Mutational analysis of a minibinder against a DUF2147 protein

The target was a DUF2147 domain-containing protein from Acidobacteriaceae.

Target sequence: MRCKSAVLLVGLMVCSTVLRAQKSTLLGDWREPTGSVLRIGYCGTEVCMKIISVSAHAPATVDIHNLNPGQRNRALCNLEIGSHFSLTDPTHASGGALYDPKSGRTYHGTMSVEGNDLKLRGYIGAPIFGKTETWHRVSEKIAVCASNGGR

Starting binder sequence: GFLDDFFEFFSALKDEKGYKSAEETYEDFLKDNANDDLTDEDKQMLEEVKKLFEENKKEFEELFKQ

Backbone model:
């Protein structure tokens, strides 16, 4: 919300609003349908997402379906799977890239927030060639991926 | 173009849901994109997809035989 000083025309009394970035409702932690949790945050001026908790039901803890065999041993924990999203307003982002570890494919991505639901659409070429998943905002404490100090 | 995107997309669906037939995969796509809130533009685009399916049905079915 912006606050403006009261100024009339050039010499008017207008309340000057300190312009500040409004927090997007996209930010935060989101549970996807298989039970993993993704953290959405800013990456520079863009929005990105990474895995912060791998589902207990996941078939592996590494990126076993990656189309590049040399990358199949990379951990799913802390893997960035969404990048290059641009906010179009506080509840919508577009122009992103979404990597899906289940298929090893990267899709064009859009996302929007409706209350505590995130609608995430991945598509190939034209937007009709896609599917939308609903992720749910995580409001409770969860066990997150270990941060390796030595990386 | 649009036809290439059609086949690339359904090839990706086959890889994810390989136990489903061509018909089941296509019907699921139609259901997933059926929405009470479809705009006129979305409806037109979906009709173009339906046209592509009918015009390319044999090739579509062959995709699922591999």
């Amino acid at each position: 919300m912006r606050c403006k000083s009261a100024v009339l025309l050039v010499g008017l009394m207008v309340c000057s609003t300190v312009l500040r970035a409004q927090k997007s409702t996209l930010l935060g932690d989101w549970r996807e349908p298989t039970g993993s949790v993704l953290r959405i945050g800013y990456c520079g001026t863009e929005v990105c997402m990474k895995i912060i908790s791998v589902s207990a039901h996941a078939p592996a803890t590494v990126d076993i379906h990656n189309l590049n065999p040399g990358q199949r041993n990379r951990a799913l924990c802390n893997l960035e799977i969404g990048s290059h999203f641009s906010l179009t307003d506080p509840t919508h982002a577009s122009g992103g890239a979404l990597y899906d570890p289940k298929s090893g494919r990267t899709y064009h991505g859009t996302m929007s927030v409706e209350g505590n639901d995130l609608k995430l659409r991945g598509y190939i070429g034209a937007p009709i060639f896609g599917k939308t998943e609903t992720w749910h905002r995580v409001s409770e404490k969860i066990a997150v991926c270990a941060s390796n100090g030595g990386r | 173009g649009f036809l290439d995107d059609f086949f690339e997309f359904f090839s990706a669906l086959k890889d994810e849901k390989g136990y489903k037939s061509a018909e089941e995969t296509y019907e699921d796509f139609l259901k997933d994109n059926a929405n009470d809130d479809l705009t006129d533009e979305d409806k037109q685009m979906l009709e173009e997809v339906k046209k592509l399916f009918e015009e390319n049905k044999k090739e579509f079915e062959e995709l699922f035989k591999q």

All structures and binding outcomes described here were computed by a predictive model, and none was measured experimentally.

1. F9M+E16Y seemed to diminish predicted affinity relative to the starting baseline. In binder helix 1, F9 had rested against target F129 and G130, while E16, although near target D100, had hydrogen-bonded to target Y107 and paired with target K131. The variant could not be placed reliably, so either loss may have mattered.

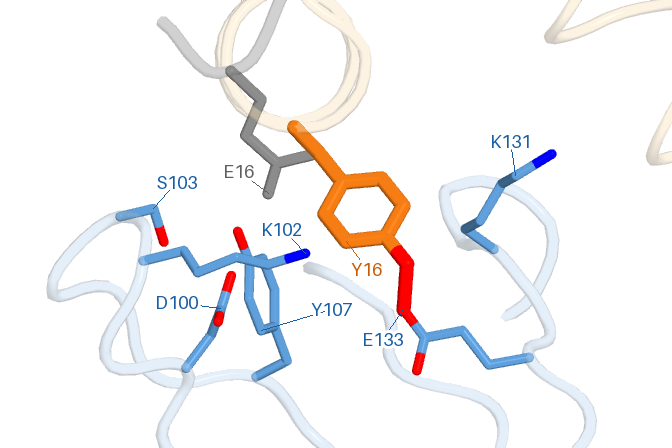
E16Y beside target D100, Y107 and K131, with the old side chain gray, the new one orange and target residues blue. Here and below, any dashes link polar atoms that lie close in one sampled model; the discussion ignores those that don't recur across predictions.

2. For D5Q+F29P, computed affinity fell far below the baseline. Binder D5 had lain against target F129, and F29, in binder helix 2, against target I128. No dependable binding mode emerged, possibly because proline disrupted that helix.

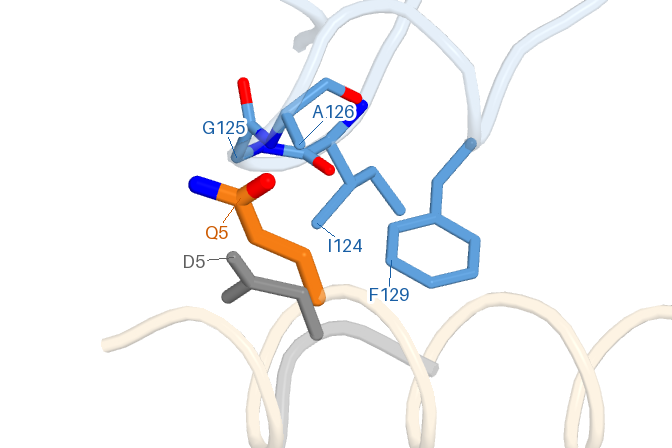
D5Q near target I124, G125 and F129, with the variant superimposed on the earlier pose.

3. Under F9V+V49F, predicted binding was much worse. Binder F9 and V49, the latter in helix 3, had both met target F129. Shrinking one and enlarging the other may have spoiled their fit around that ring, although the new arrangement was uncertain.

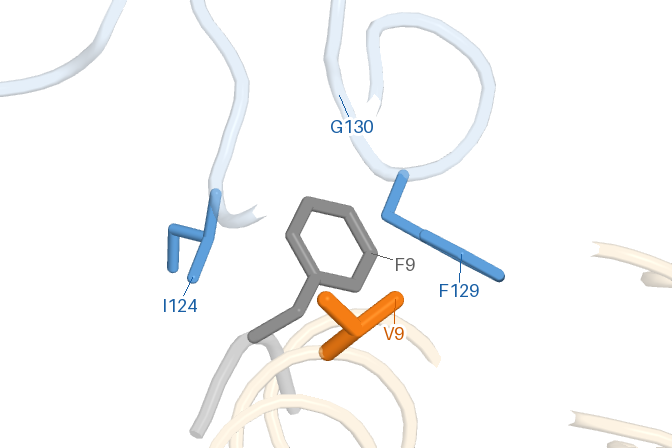
F9V beside target I124, F129 and G130.

4. D5F+F29V appeared to reduce modelled affinity sharply. An aromatic ring replaced the acid beside target F129, while the ring against target I128 gave way to valine, a poor helix former. Without a credible complex, the two effects could not be examined.

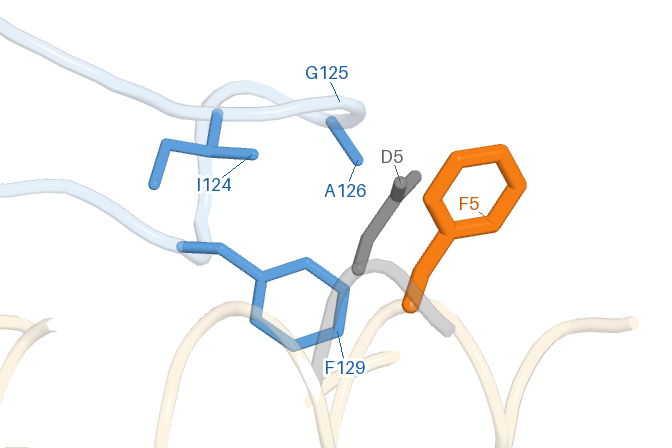
D5F beside target I124, A126 and F129.

5. Predicted affinity for D5E+A12E was greatly diminished versus the baseline. Binder D5 had touched target F129, and binder A12 target R105. Glutamate could in principle pair with that arginine, but the model found no convincing placement.

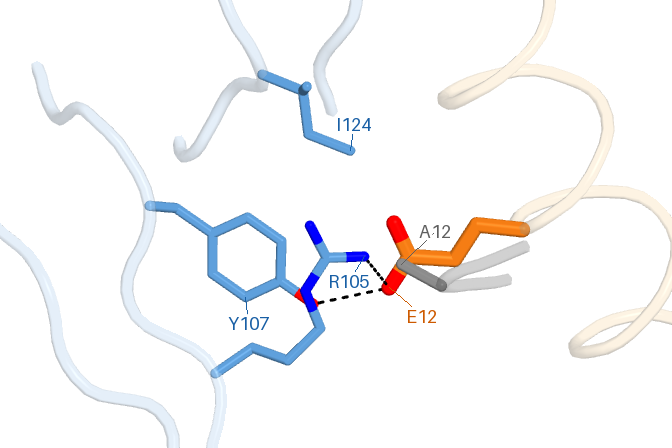
A12E beside target R105, Y107 and I124.

6. Under F2Y+A12V, predicted binding was far better, and this variant became the baseline. Binder V12 kept the contact with target R105 and also reached target I124, whereas Y2 only grazed target F129, giving up target A126 and I128. Binder E8 replaced D15 as the partner of target R105, binder D28 paired with target K131, and binder F29 reached target F129. Fuller nonpolar packing by valine was a plausible cause, but neither mutation was tested alone.

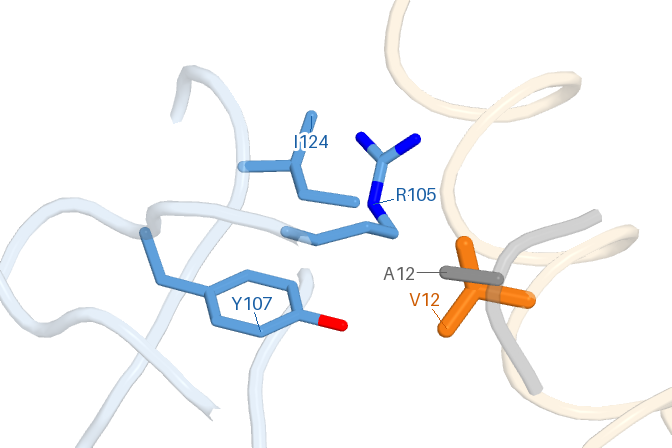
A12V beside target R105, Y107 and I124.

7. D28W+V49Y seemed to weaken predicted affinity severely. Binder D28, in helix 2, had formed a salt bridge with target K131, and V49 had fitted against target I128 and F129. The complex was poorly defined, perhaps because the larger rings crowded the interface.

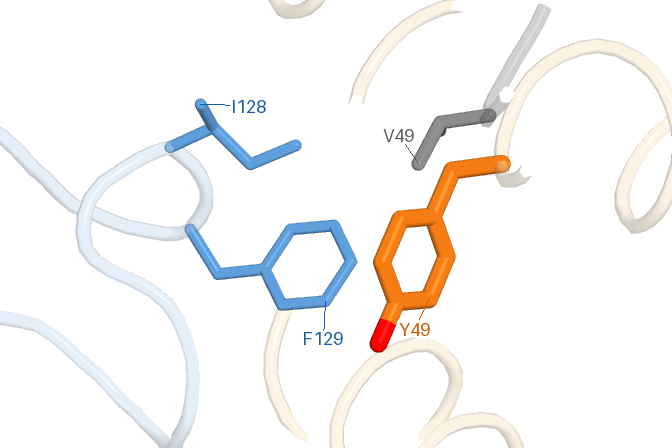
V49Y beside target I128 and F129.

8. With K17Y+D28K, computed affinity was roughly retained, and the baseline stood. In binder helix 1, Y17 removed a positive charge near target K131 but scarcely touched it, while K28 made no lasting contact. Salt bridges from binder D28 and D32 disappeared, as did some packing on target I128. Relieved repulsion and a new pairing of binder E16 with target K131 may have compensated.

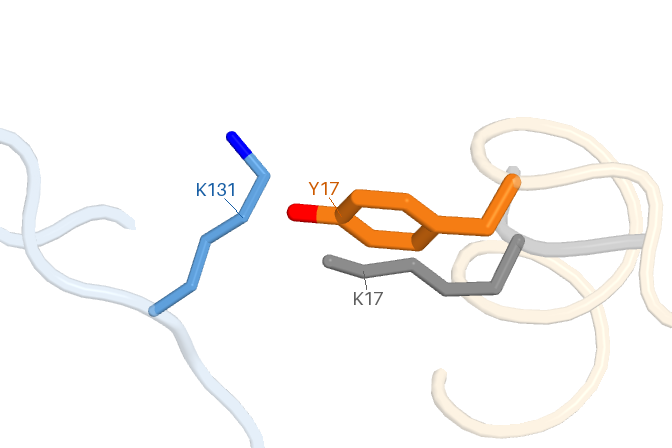
K17Y beside target K131.

9. Under D36M+L46F, modelled binding was better, and both mutations joined the baseline. In a binder loop, D36 had made no persistent contact, whereas M36 lay against target R121, whose long side chain offers nonpolar surface. In binder helix 3, F46 maintained the contact with target I128 using a broader side chain. Either could have supplied the gain.

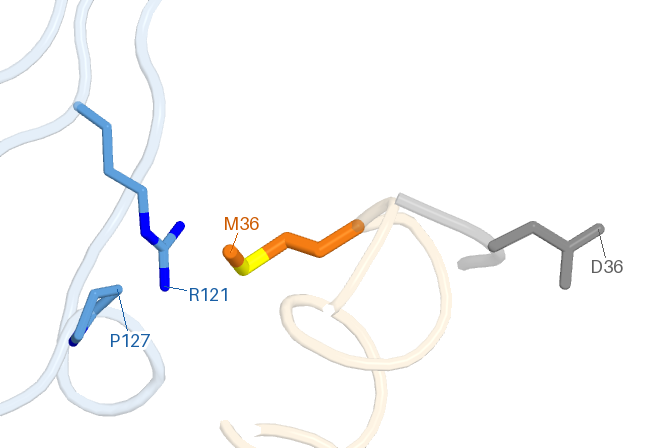
D36M near target R121 and P127, with the old binder superimposed on the new pose.

10. D5A+D32E appeared to lower predicted affinity. Binder A5 still touched target F129. In binder helix 2, E32 preserved the salt bridge to target R121, added another to target K131 and hydrogen-bonded to the backbone of target T132. These contacts did not explain the decline.

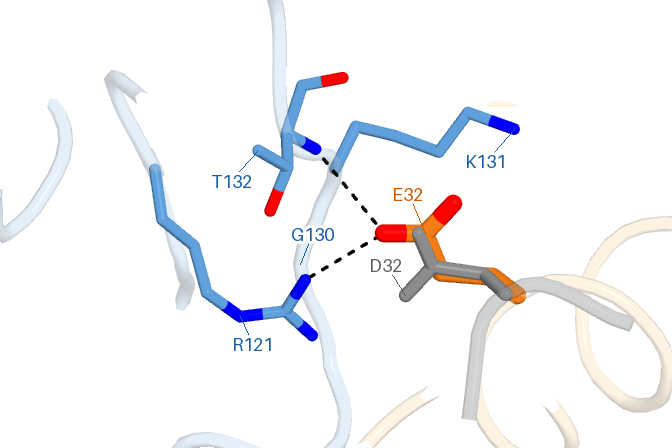
D32E beside target R121, K131 and T132.

11. For D5A+K17D, expected affinity dropped far below the baseline. Binder A5 stayed against target F129, and D17 turned repulsion from target K131 into a salt bridge, but binder D28 lost its own bridge to that lysine. Since the previous variant shared D5A, K17D seemed less well tolerated than D32E in that background.

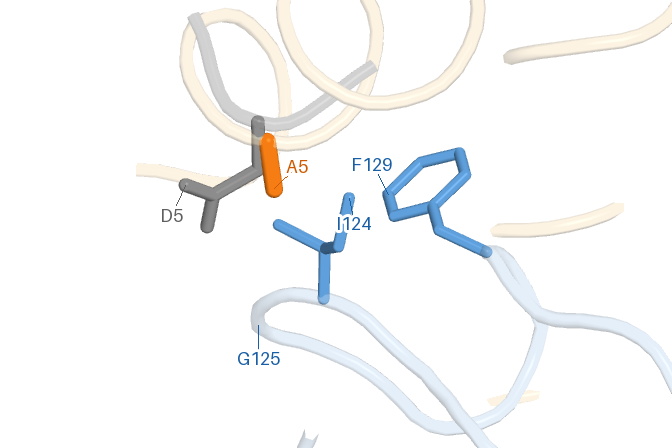
D5A beside target I124, G125 and F129.

12. Under E16Q+F29Y, predicted binding was much worse. Binder Q16 removed a like charge near target D100 but made only glancing contacts. Binder Y29 exchanged packing against target F129 for a hydrogen bond to the backbone of target I128, a bond that binder N33 lost. Binder D32 also lost its salt bridge to target R121, so the added hydroxyl may have unsettled helix 2.

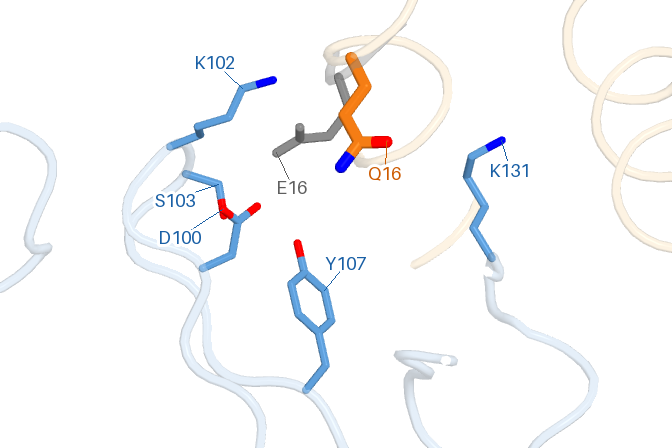
E16Q beside target D100, Y107 and K131.

13. F9A+V49Y seemed to diminish computed affinity greatly. Both original binder residues had flanked target F129, and the variant had no well-defined position on the target. As in variant 3, a cavity on one side and excess bulk on the other offered a possible explanation.

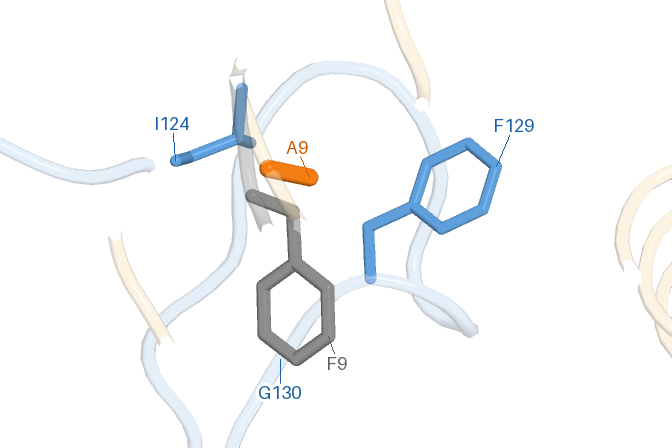
F9A near target I124, F129 and G130, with the variant superimposed on the earlier pose.

14. Predicted affinity for V12E+D32E was far lower than the baseline's. Binder V12 had nestled against target R105 and Y107; E12 formed a salt bridge with the former and a hydrogen bond with the latter. Binder E32 again reached target T132, while binder D28 lost its pairing with target K131. The new polar bonds may not have repaid the cost of stripping water from the acids.

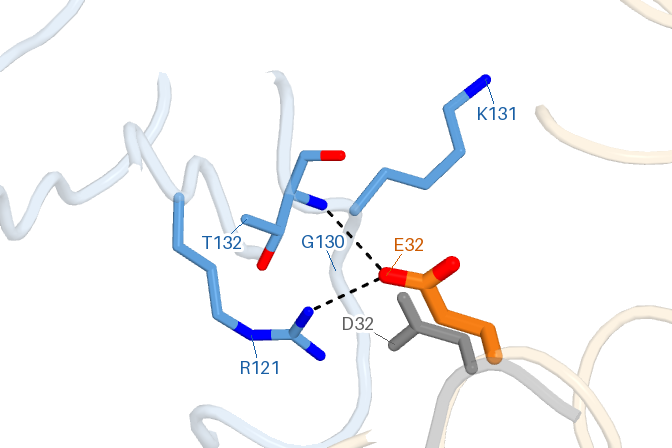
D32E with target R121, G130, K131 and T132.

15. Under D15E+K17D, modelled binding was much poorer. In binder helix 1, E15 gained a salt bridge to target R105, while D17 only brushed target K131. Binder D28, F29 and N33 lost interactions with target K131, F129 and I128, respectively, suggesting that weaker engagement of helix 2 outweighed the new charge pairing.

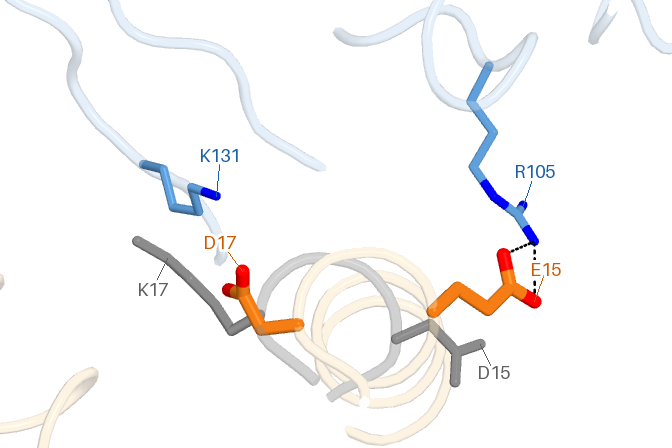
K17D and D15E beside target R105 and K131.

16. K17D+D32E appeared to cut predicted affinity steeply. Binder D17 paired with target K131, and E32 bonded to the backbone of target T132. However, binder D28 lost its salt bridge, and binder D42 and V49 drew away from target I128. Polar gains may thus have come at the expense of packing.

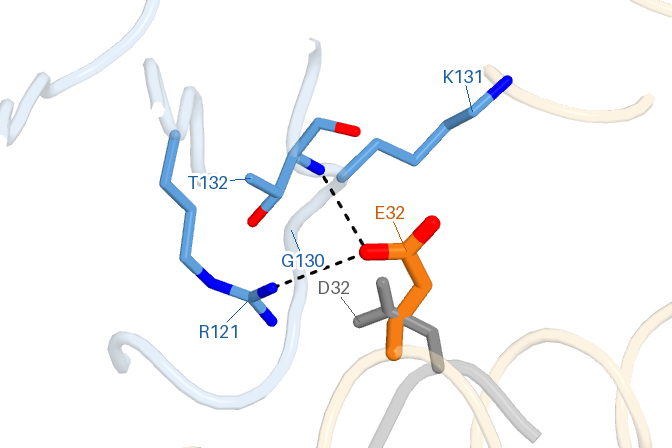
D32E near target R121, K131 and T132.

17. For D5Y+F9L, computed affinity was diminished versus the baseline. Binder Y5 extended from target F129 to I124 and G125, and L9 retained contact with target F129 and G130. Binder F29 and D42, however, parted from target F129 and I128, respectively, which may have offset gains elsewhere.

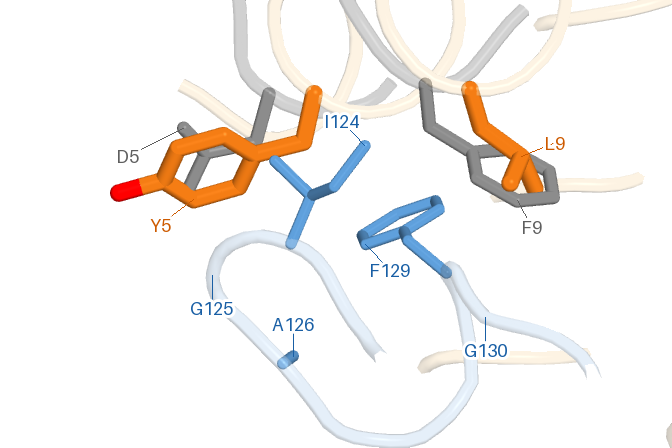
F9L and D5Y beside target I124, G125, F129 and G130.

18. Under L13K+F29W, predicted binding was far worse. In binder helix 1, L13 had lain along target K131, while binder F29 had met target F129. Repulsion between lysines and crowding by tryptophan were both plausible, but the complex was too uncertain to confirm either.

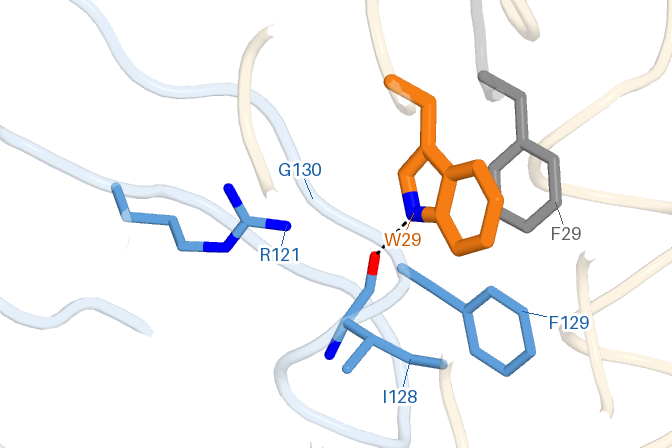
F29W beside target R121, I128 and F129.

19. M45S+F46W seemed to weaken modelled affinity greatly. In binder helix 3, M45 had covered target A126 and I128, whereas S45 hardly reached the isoleucine; W46 still touched it. Binder D28 and D32 lost their salt bridges, and binder N33 switched from target I128 to R121. Lost nonpolar coverage, added bulk or both may have been responsible.

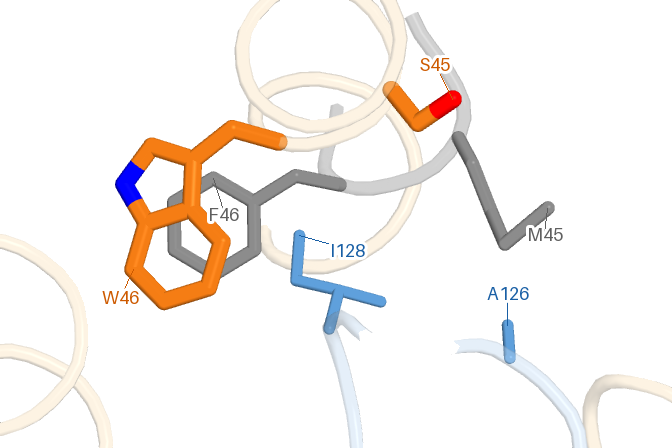
M45S and F46W beside target A126 and I128.

The best design was variant 9, which carried F2Y+A12V+D36M+L46F and was predicted, with a confidently modelled interface, to bind far better than the starting design.

Final binder sequence: GYLDDFFEFFSVLKDEKGYKSAEETYEDFLKDNANMDLTDEDKQMFEEVKKLFEENKKEFEELFKQ

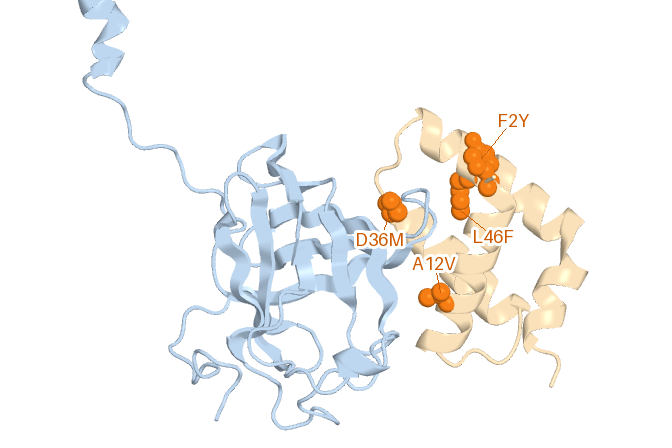
The final complex, with the target pale blue, the binder pale orange and side chains differing from the start shown as orange spheres.

The predictions favored a closely fitted, largely nonpolar surface around the target's loop residues I128 and F129. Binder F6, F9, F29 and V49 surrounded the phenylalanine, with D5 alongside, while binder L38, D42, M45, F46 and V49 met the isoleucine and N33 bonded to its backbone. They also favored a small hydrophobic residue at binder position 12, against target R105 and Y107, and methionine at binder position 36, against target R121. Acidic binder residues E8, D28 and D32 paired with target R105, K131 and R121, respectively.

Because mutations came in pairs, individual penalties remained inferences. The predictions disfavored variants that replaced binder D5, F9 or F29, put an aromatic ring at position 49, shortened M45 to serine, or placed charge at position 12 or 13. Every variant containing K17D or D32E also fared worse, even when it gained salt bridges. Overall, the predictions favored preserving and modestly extending nonpolar packing over adding polar contacts.